Client: The target is a PNPLA domain-containing protein from Cytophagales.

Target sequence: MKIGLVLSGGGARGISHLGAVKALHEQGIRPDIISGTSAGAITGGLLAYGYAPDEILEMIISTSFVRYVRPTFAGSGLLRMDRLEEIYRKYIPENTFESLKIPLIVSATDIFAGETVYFREGELARPVLASSCLPGLFAPMEYQGRHLVDGGVLSNMPVEPLEGVVDYIIGIHCNPFKLQHPPRNTREVVYRSLILAVHAKTKERFEKCNLLLEAPQLGDYSVYDLRKARELFVSGYRYARQVLRDASALALP

Starting minibinder: MKLKNVEELRELMNAFSFSDQEFDIFADFARAVIDAGEDNEDEQDELFYDLFDTLKENGIDPGLDVYTAFSVFKANVSFENFKEVLR

Consultant: All structures and binding effects here are predicted, not measured.

Client: The first round is G63D/F82L. Binder G63, in helix 4, grazes target Y224, and F82, in helix 5, rests on target F73. Does predicted binding go down?

Consultant: No, it rises sharply, making this the parent, the design that further mutations build on. D63 hydrogen-bonds to target S222 and the V223 backbone, while L82 keeps the contact with target F73. Aspartate plausibly anchors a loop that glycine cannot reach, though either mutation could contribute.

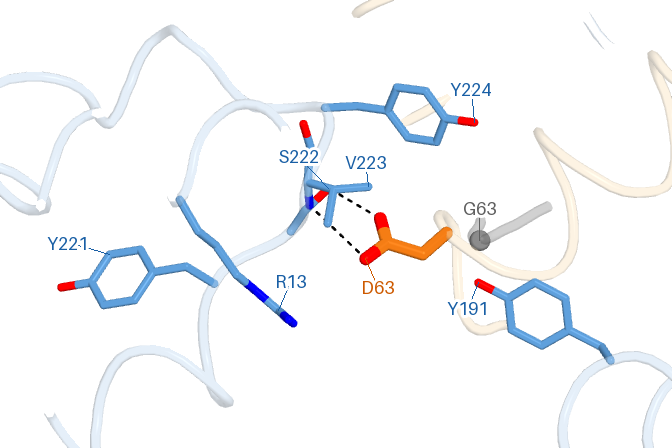
G63D near target S222, V223 and Y224, with the old residue gray, the new one orange and the target blue. The close-ups each come from a single predicted structure, whose polar contacts are dashed; some don't hold up in repeat predictions, and the text doesn't count them.

Client: D63L replaces that hydrogen-bonding aspartate. Does it make a better or worse binder?

Consultant: A worse one, by prediction, so D63 stays. Leucine lies against target L137 and Y224, but these greasy contacts apparently cannot replace the hydrogen bonds.

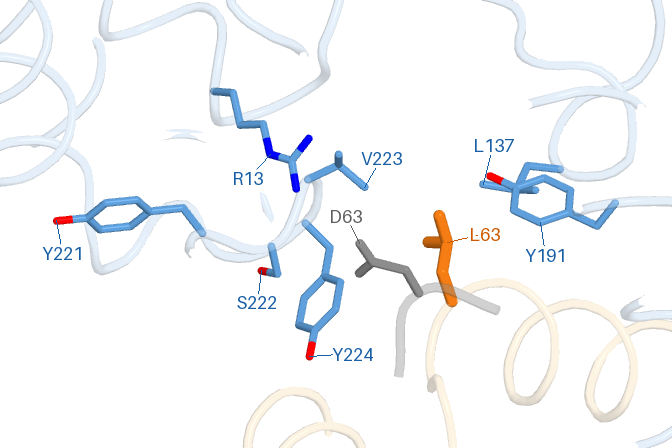
D63L beside target L137, S222, V223 and Y224.

Client: Binder L64, in helix 4, touches target E188 and Y191, and L82 touches target F73. Is L64V/L82K better than the parent, worse or the same?

Consultant: Far worse in the predictions. V64 keeps both partners, but K82 finds no stable contact, and binder F29 also leaves target F73. A charge beside that ring is the likelier problem, although the mutations are not separated.

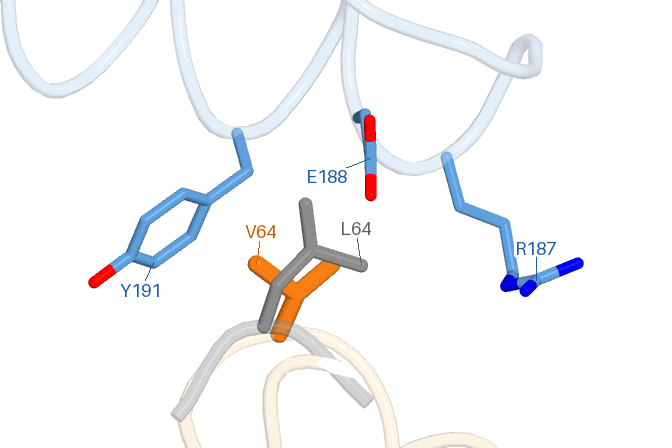
L64V beside target R187, E188 and Y191.

Client: Binder E38 sits in a loop and just brushes target A74. After E38V, does binding go down?

Consultant: Yes, predicted binding falls steeply. The variant has no reliable placement on the target, so its contacts are unknown, and the faint original contact does not explain the loss.

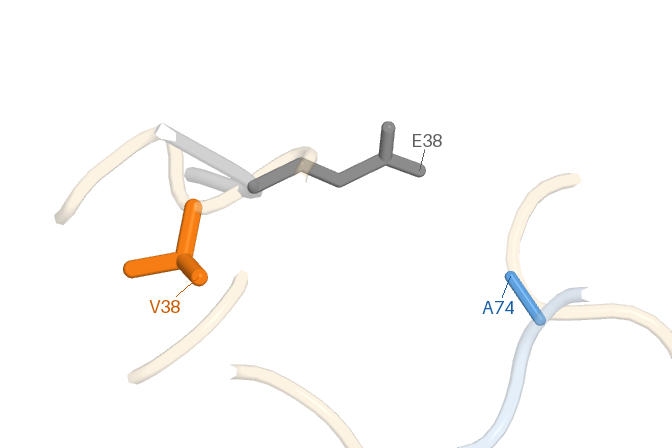
E38V laid onto the parent's pose, near target A74.

Client: Binder F52, in helix 3, lies against target S222 and D225. Does F52L make a better or worse binder?

Consultant: A better predicted binder, and the new parent. L52 meets target Y224 and D225, while binder D63 gains a salt bridge to target R13 and binder Y67 reaches target P135. The smaller side chain may let this region settle closer.

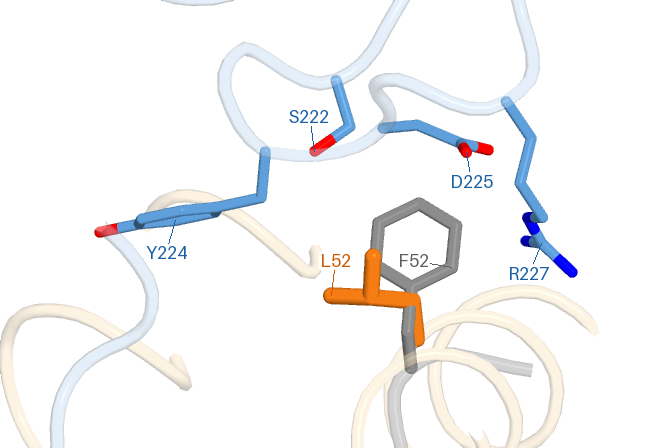
F52L among target S222, Y224, D225 and R227.

Client: The binder's own F73, in helix 4, touches the target's F73. Is F73Y better, worse or the same?

Consultant: About the same, as modelled, so the parent stands. Tyrosine keeps the contact and hydrogen-bonds to the backbone of target F73, perhaps only repaying the cost of taking its hydroxyl out of water.

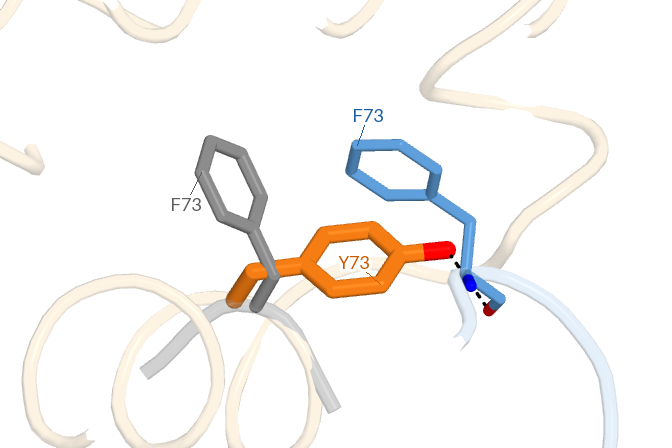
Binder mutation F73Y beside target F73.

Client: Binder E41, in helix 3, touches target R67 and pairs with R83. Binder K74, in helix 4, hydrogen-bonds to the target backbone at T72 and G75. Does E41F/K74A lower binding?

Consultant: Yes, computed binding drops. F41 still touches target R67 but cannot form the salt bridge, and A74 only skims target G136. Both mutations remove polar links, so either could be responsible.

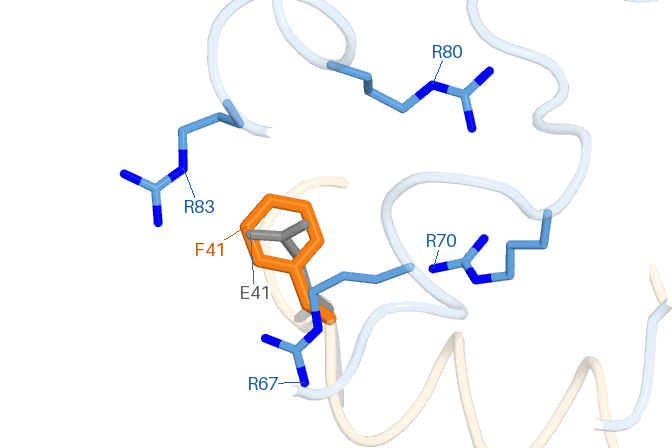
E41F among target R67, R70, R80 and R83.

Client: Binder E22, in helix 2, forms a salt bridge with target R187, and binder F73 meets target F73. Does E22H/F73H give a better or worse binder?

Consultant: A worse one, the predictions say. H22 hydrogen-bonds to target R187, and H73 stays against target F73. The partners survive, but losing a charge pair, making the ring more polar, or both, may weaken the interactions.

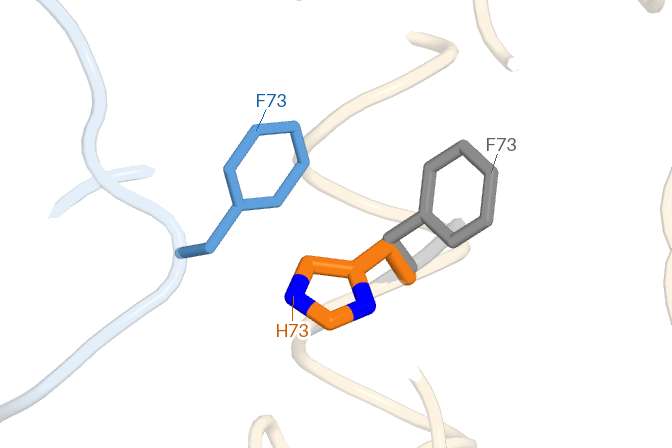
Binder mutation F73H beside target F73.

Client: In binder helix 3, F48 contacts target V66, R70, P71 and Y224, and L52 contacts target Y224 and D225. Is F48Y/L52A better, worse or the same?

Consultant: Far worse, as predicted binding goes. Y48 retains only target V66 and R70, A52 has no lasting partner, and the bridge from binder D63 to target R13 disappears. Together, the added hydroxyl and shortened side chain probably disrupt packing around target Y224.

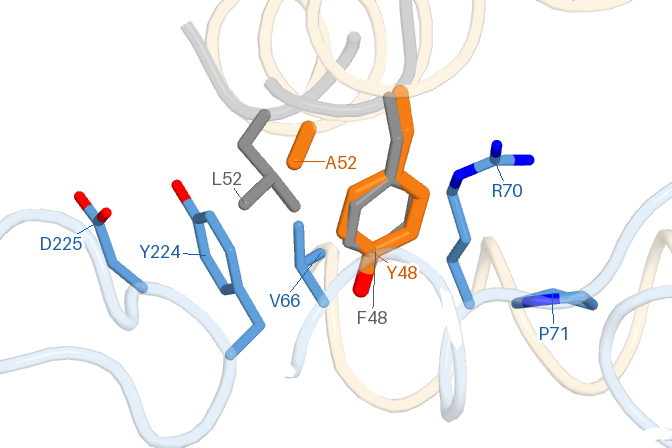
F48Y/L52A with target V66, R70, P71, Y224 and D225.

Client: Binder D63 holds target R13, S222 and V223, while K74 bonds to the backbone of target T72 and G75. After D63I/K74F, does binding go down?

Consultant: Yes, the predicted drop is large. I63 touches only target V223, and F74 leans on target F73. Neither side chain can hydrogen-bond, which suggests, as D63L does, that nonpolar contact is a poor substitute for these anchors.

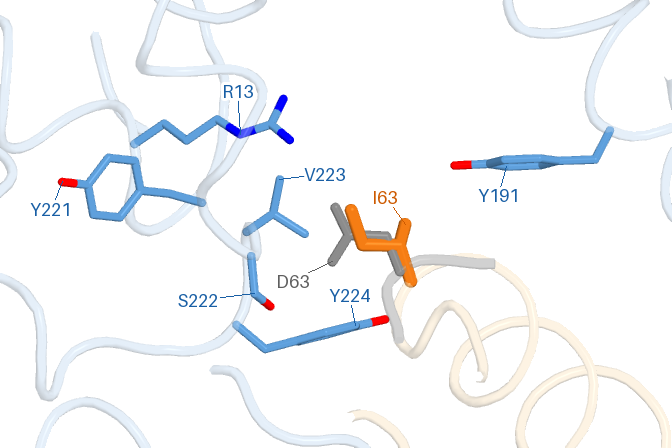
D63I near target R13, S222 and V223.

Client: Binder loop residue F18 rests on target R187, and L64 on target E188 and Y191. Does F18D/L64E make a better or worse binder?

Consultant: A worse one, as computed. D18 hardly reaches target N185 or R184, and neighboring binder S17 loses its backbone hydrogen bond to target R187. E64 keeps target Y191 and pairs with R192, but sits near the like-charged E188. The loosened loop may be the cost, though this round cannot isolate it.

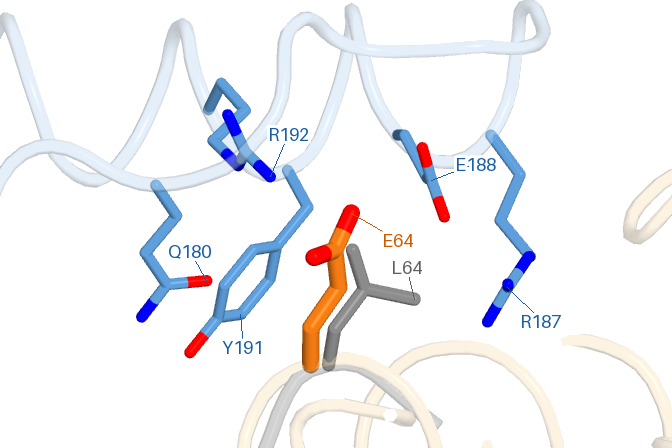
L64E among target R187, E188, Y191 and R192.

Client: In binder helix 4, D65 forms a salt bridge with target R187, and S71 lightly touches target G136 and L137. Is D65F/S71V better, worse or the same?

Consultant: Better by prediction, and it becomes the parent. V71 sits against target G136 and binder T68 gains contact with target Y191, while F65 only grazes target R187. Improved nonpolar packing may outweigh the lost bridge, but neither mutation can take the credit alone.

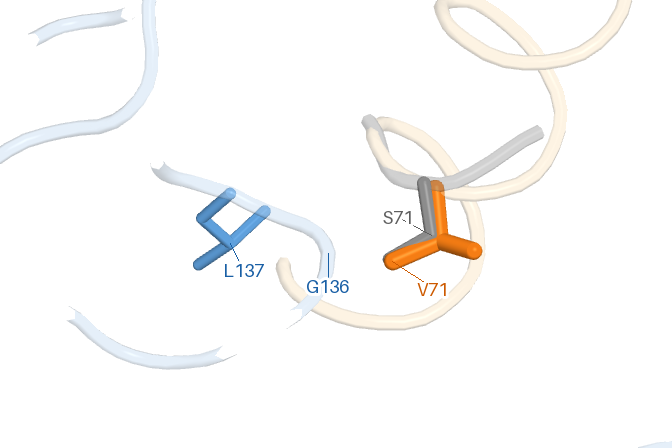
S71V beside target G136 and L137.

Client: Binder D45, in helix 3, touches target V66 and forms salt bridges with R67 and R70. Does D45Q reduce binding?

Consultant: Yes, modelled binding declines. Q45 keeps only target V66, and binder E41 loses its bridge to target R83. This arginine-rich patch seems to need a negative charge, which glutamine lacks.

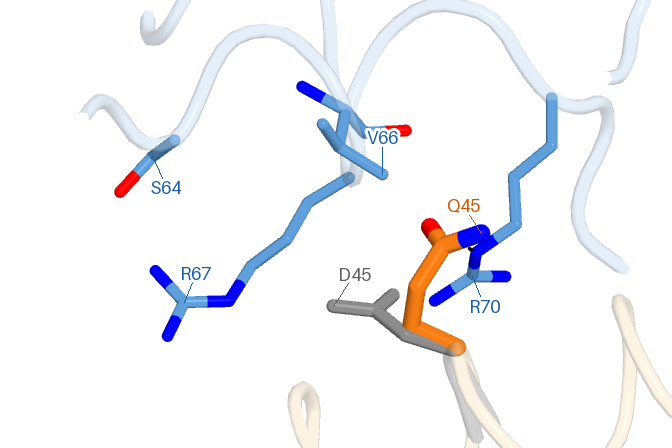
D45Q with target S64, V66, R67 and R70.

Client: Binder F79, in helix 5, lies against target F73 and A74. Does F79Y make a better or worse binder?

Consultant: Neither; predicted binding stays comparable, and the parent is kept. Y79 has the same partners, so its hydroxyl appears to add little.

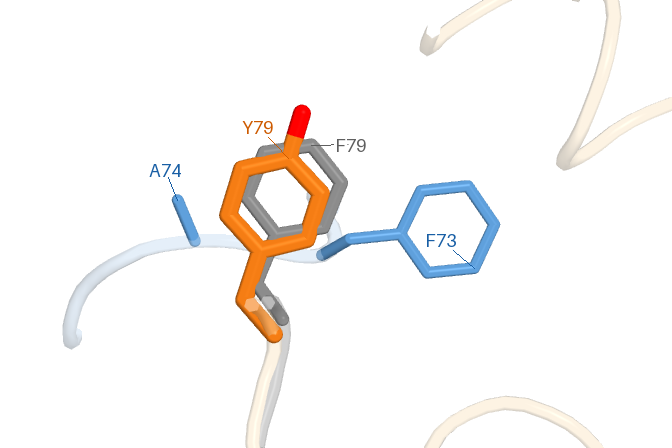
F79Y beside target F73 and A74.

Client: F73Y/F79Y changes two binder rings that touch target F73, with F79 also touching target A74. Is it better, worse or the same?

Consultant: Much the same in the predictions, so neither is carried forward. Both tyrosines preserve those contacts, and Y73 again bonds to the backbone of target F73. There seems to be room for both hydroxyls, without reward.

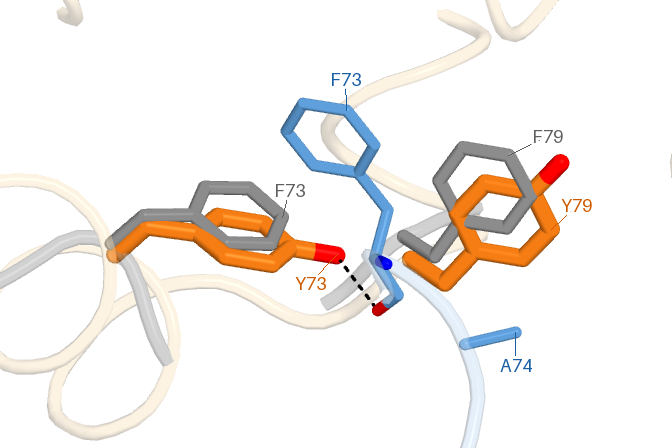
Binder mutations F73Y/F79Y around target F73 and A74.

Client: F73L/F79A removes those same two rings from around target F73. Does binding go down?

Consultant: No, it is predicted to stay about level, leaving the parent unchanged. L73 has no consistent target contact, while A79 still meets target F73 and A74. These two binder rings are probably peripheral.

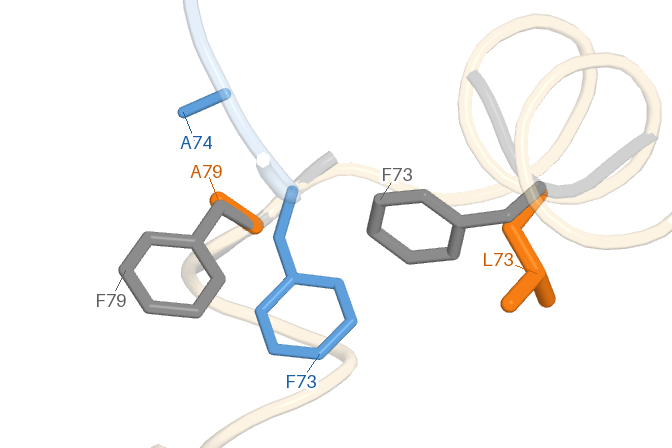
Binder mutations F73L/F79A around target F73 and A74.

Client: Binder Y49, in helix 3, contacts target V66 and R227, and L64 contacts target E188 and Y191. Does Y49F/L64E give a better or worse binder?

Consultant: Neither; computed binding is comparable, so the parent remains. F49 keeps both partners, suggesting the hydroxyl is dispensable. E64 retains target Y191 and pairs with R187, perhaps offsetting repulsion from E188. This points toward F18D in the earlier F18D/L64E loss, though the parents differ.

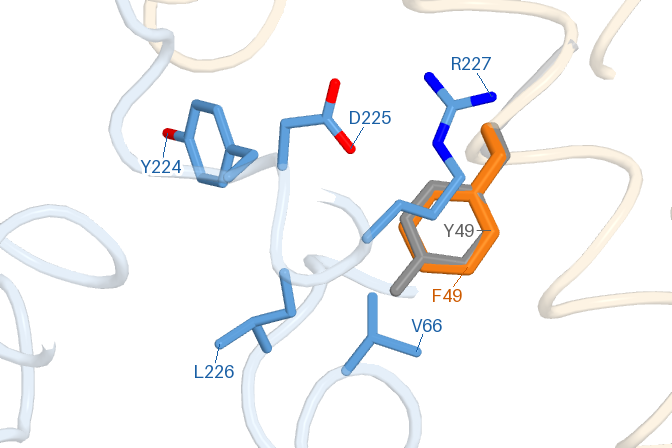
Y49F near target V66, D225 and R227.

Client: Binder F29, in helix 2, touches target F73, and F48 spans target V66, R70, P71 and Y224. Is F29I/F48A better, worse or the same?

Consultant: Worse, by prediction. I29 scarcely reaches target F73, and A48 keeps only target R70. Both shed nonpolar contact, which probably explains the decline, though their shares are unknown.

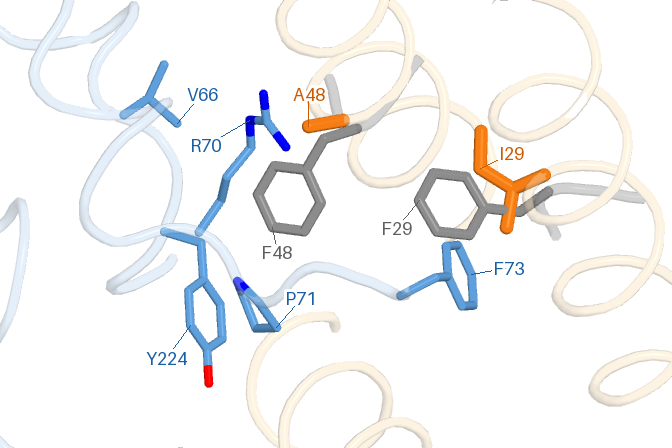
F29I/F48A with target V66, R70, P71, F73 and Y224.

Client: Which design ranks best overall?

Consultant: The one carrying F52L/G63D/D65F/S71V/F82L. It is predicted to bind far better than the start, with a confidently modelled interface.

Its sequence: MKLKNVEELRELMNAFSFSDQEFDIFADFARAVIDAGEDNEDEQDELFYDLLDTLKENGIDPDLFVYTAFVVFKANVSFENLKEVLR

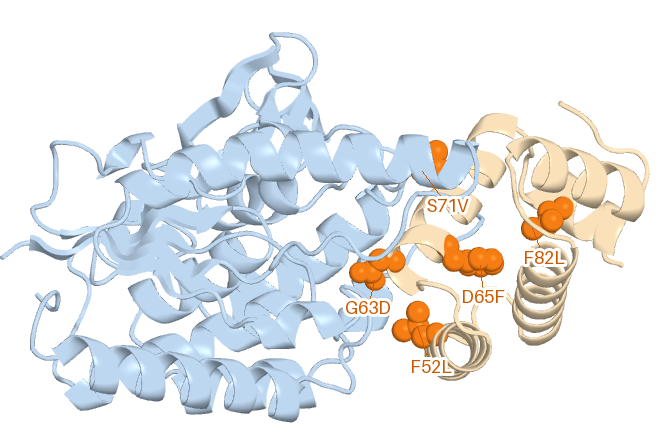
The whole final complex, with the target pale blue, the binder pale orange and side chains that differ from the start as orange spheres.

Client: What does this target want from a binder?

Consultant: The predictions favor nonpolar packing flanked by polar anchors. The clearest anchors are binder D63, facing target R13, S222 and V223, and binder D45, facing target R67 and R70. Paired mutations suggest, less firmly, keeping the binder's acidic E22 and E41 and its backbone-bonding K74.

For packing, they favor leucine over phenylalanine at binder position 52, beside target Y224. Paired changes also support binder F48 against target P71 and Y224, binder F29 and L82 around target F73, and binder V71 near target G136, accompanied by binder F65. Binder positions 49, 64, 73 and 79 tolerate some variation.

They disfavor hydrophobic replacements for binder D63, neutralizing D45 and, for unclear reasons, valine at 38. Alanine at 48 or 52, tyrosine at 48, aspartate at 18 and lysine at 82 are also suspect, though each appears only alongside another mutation.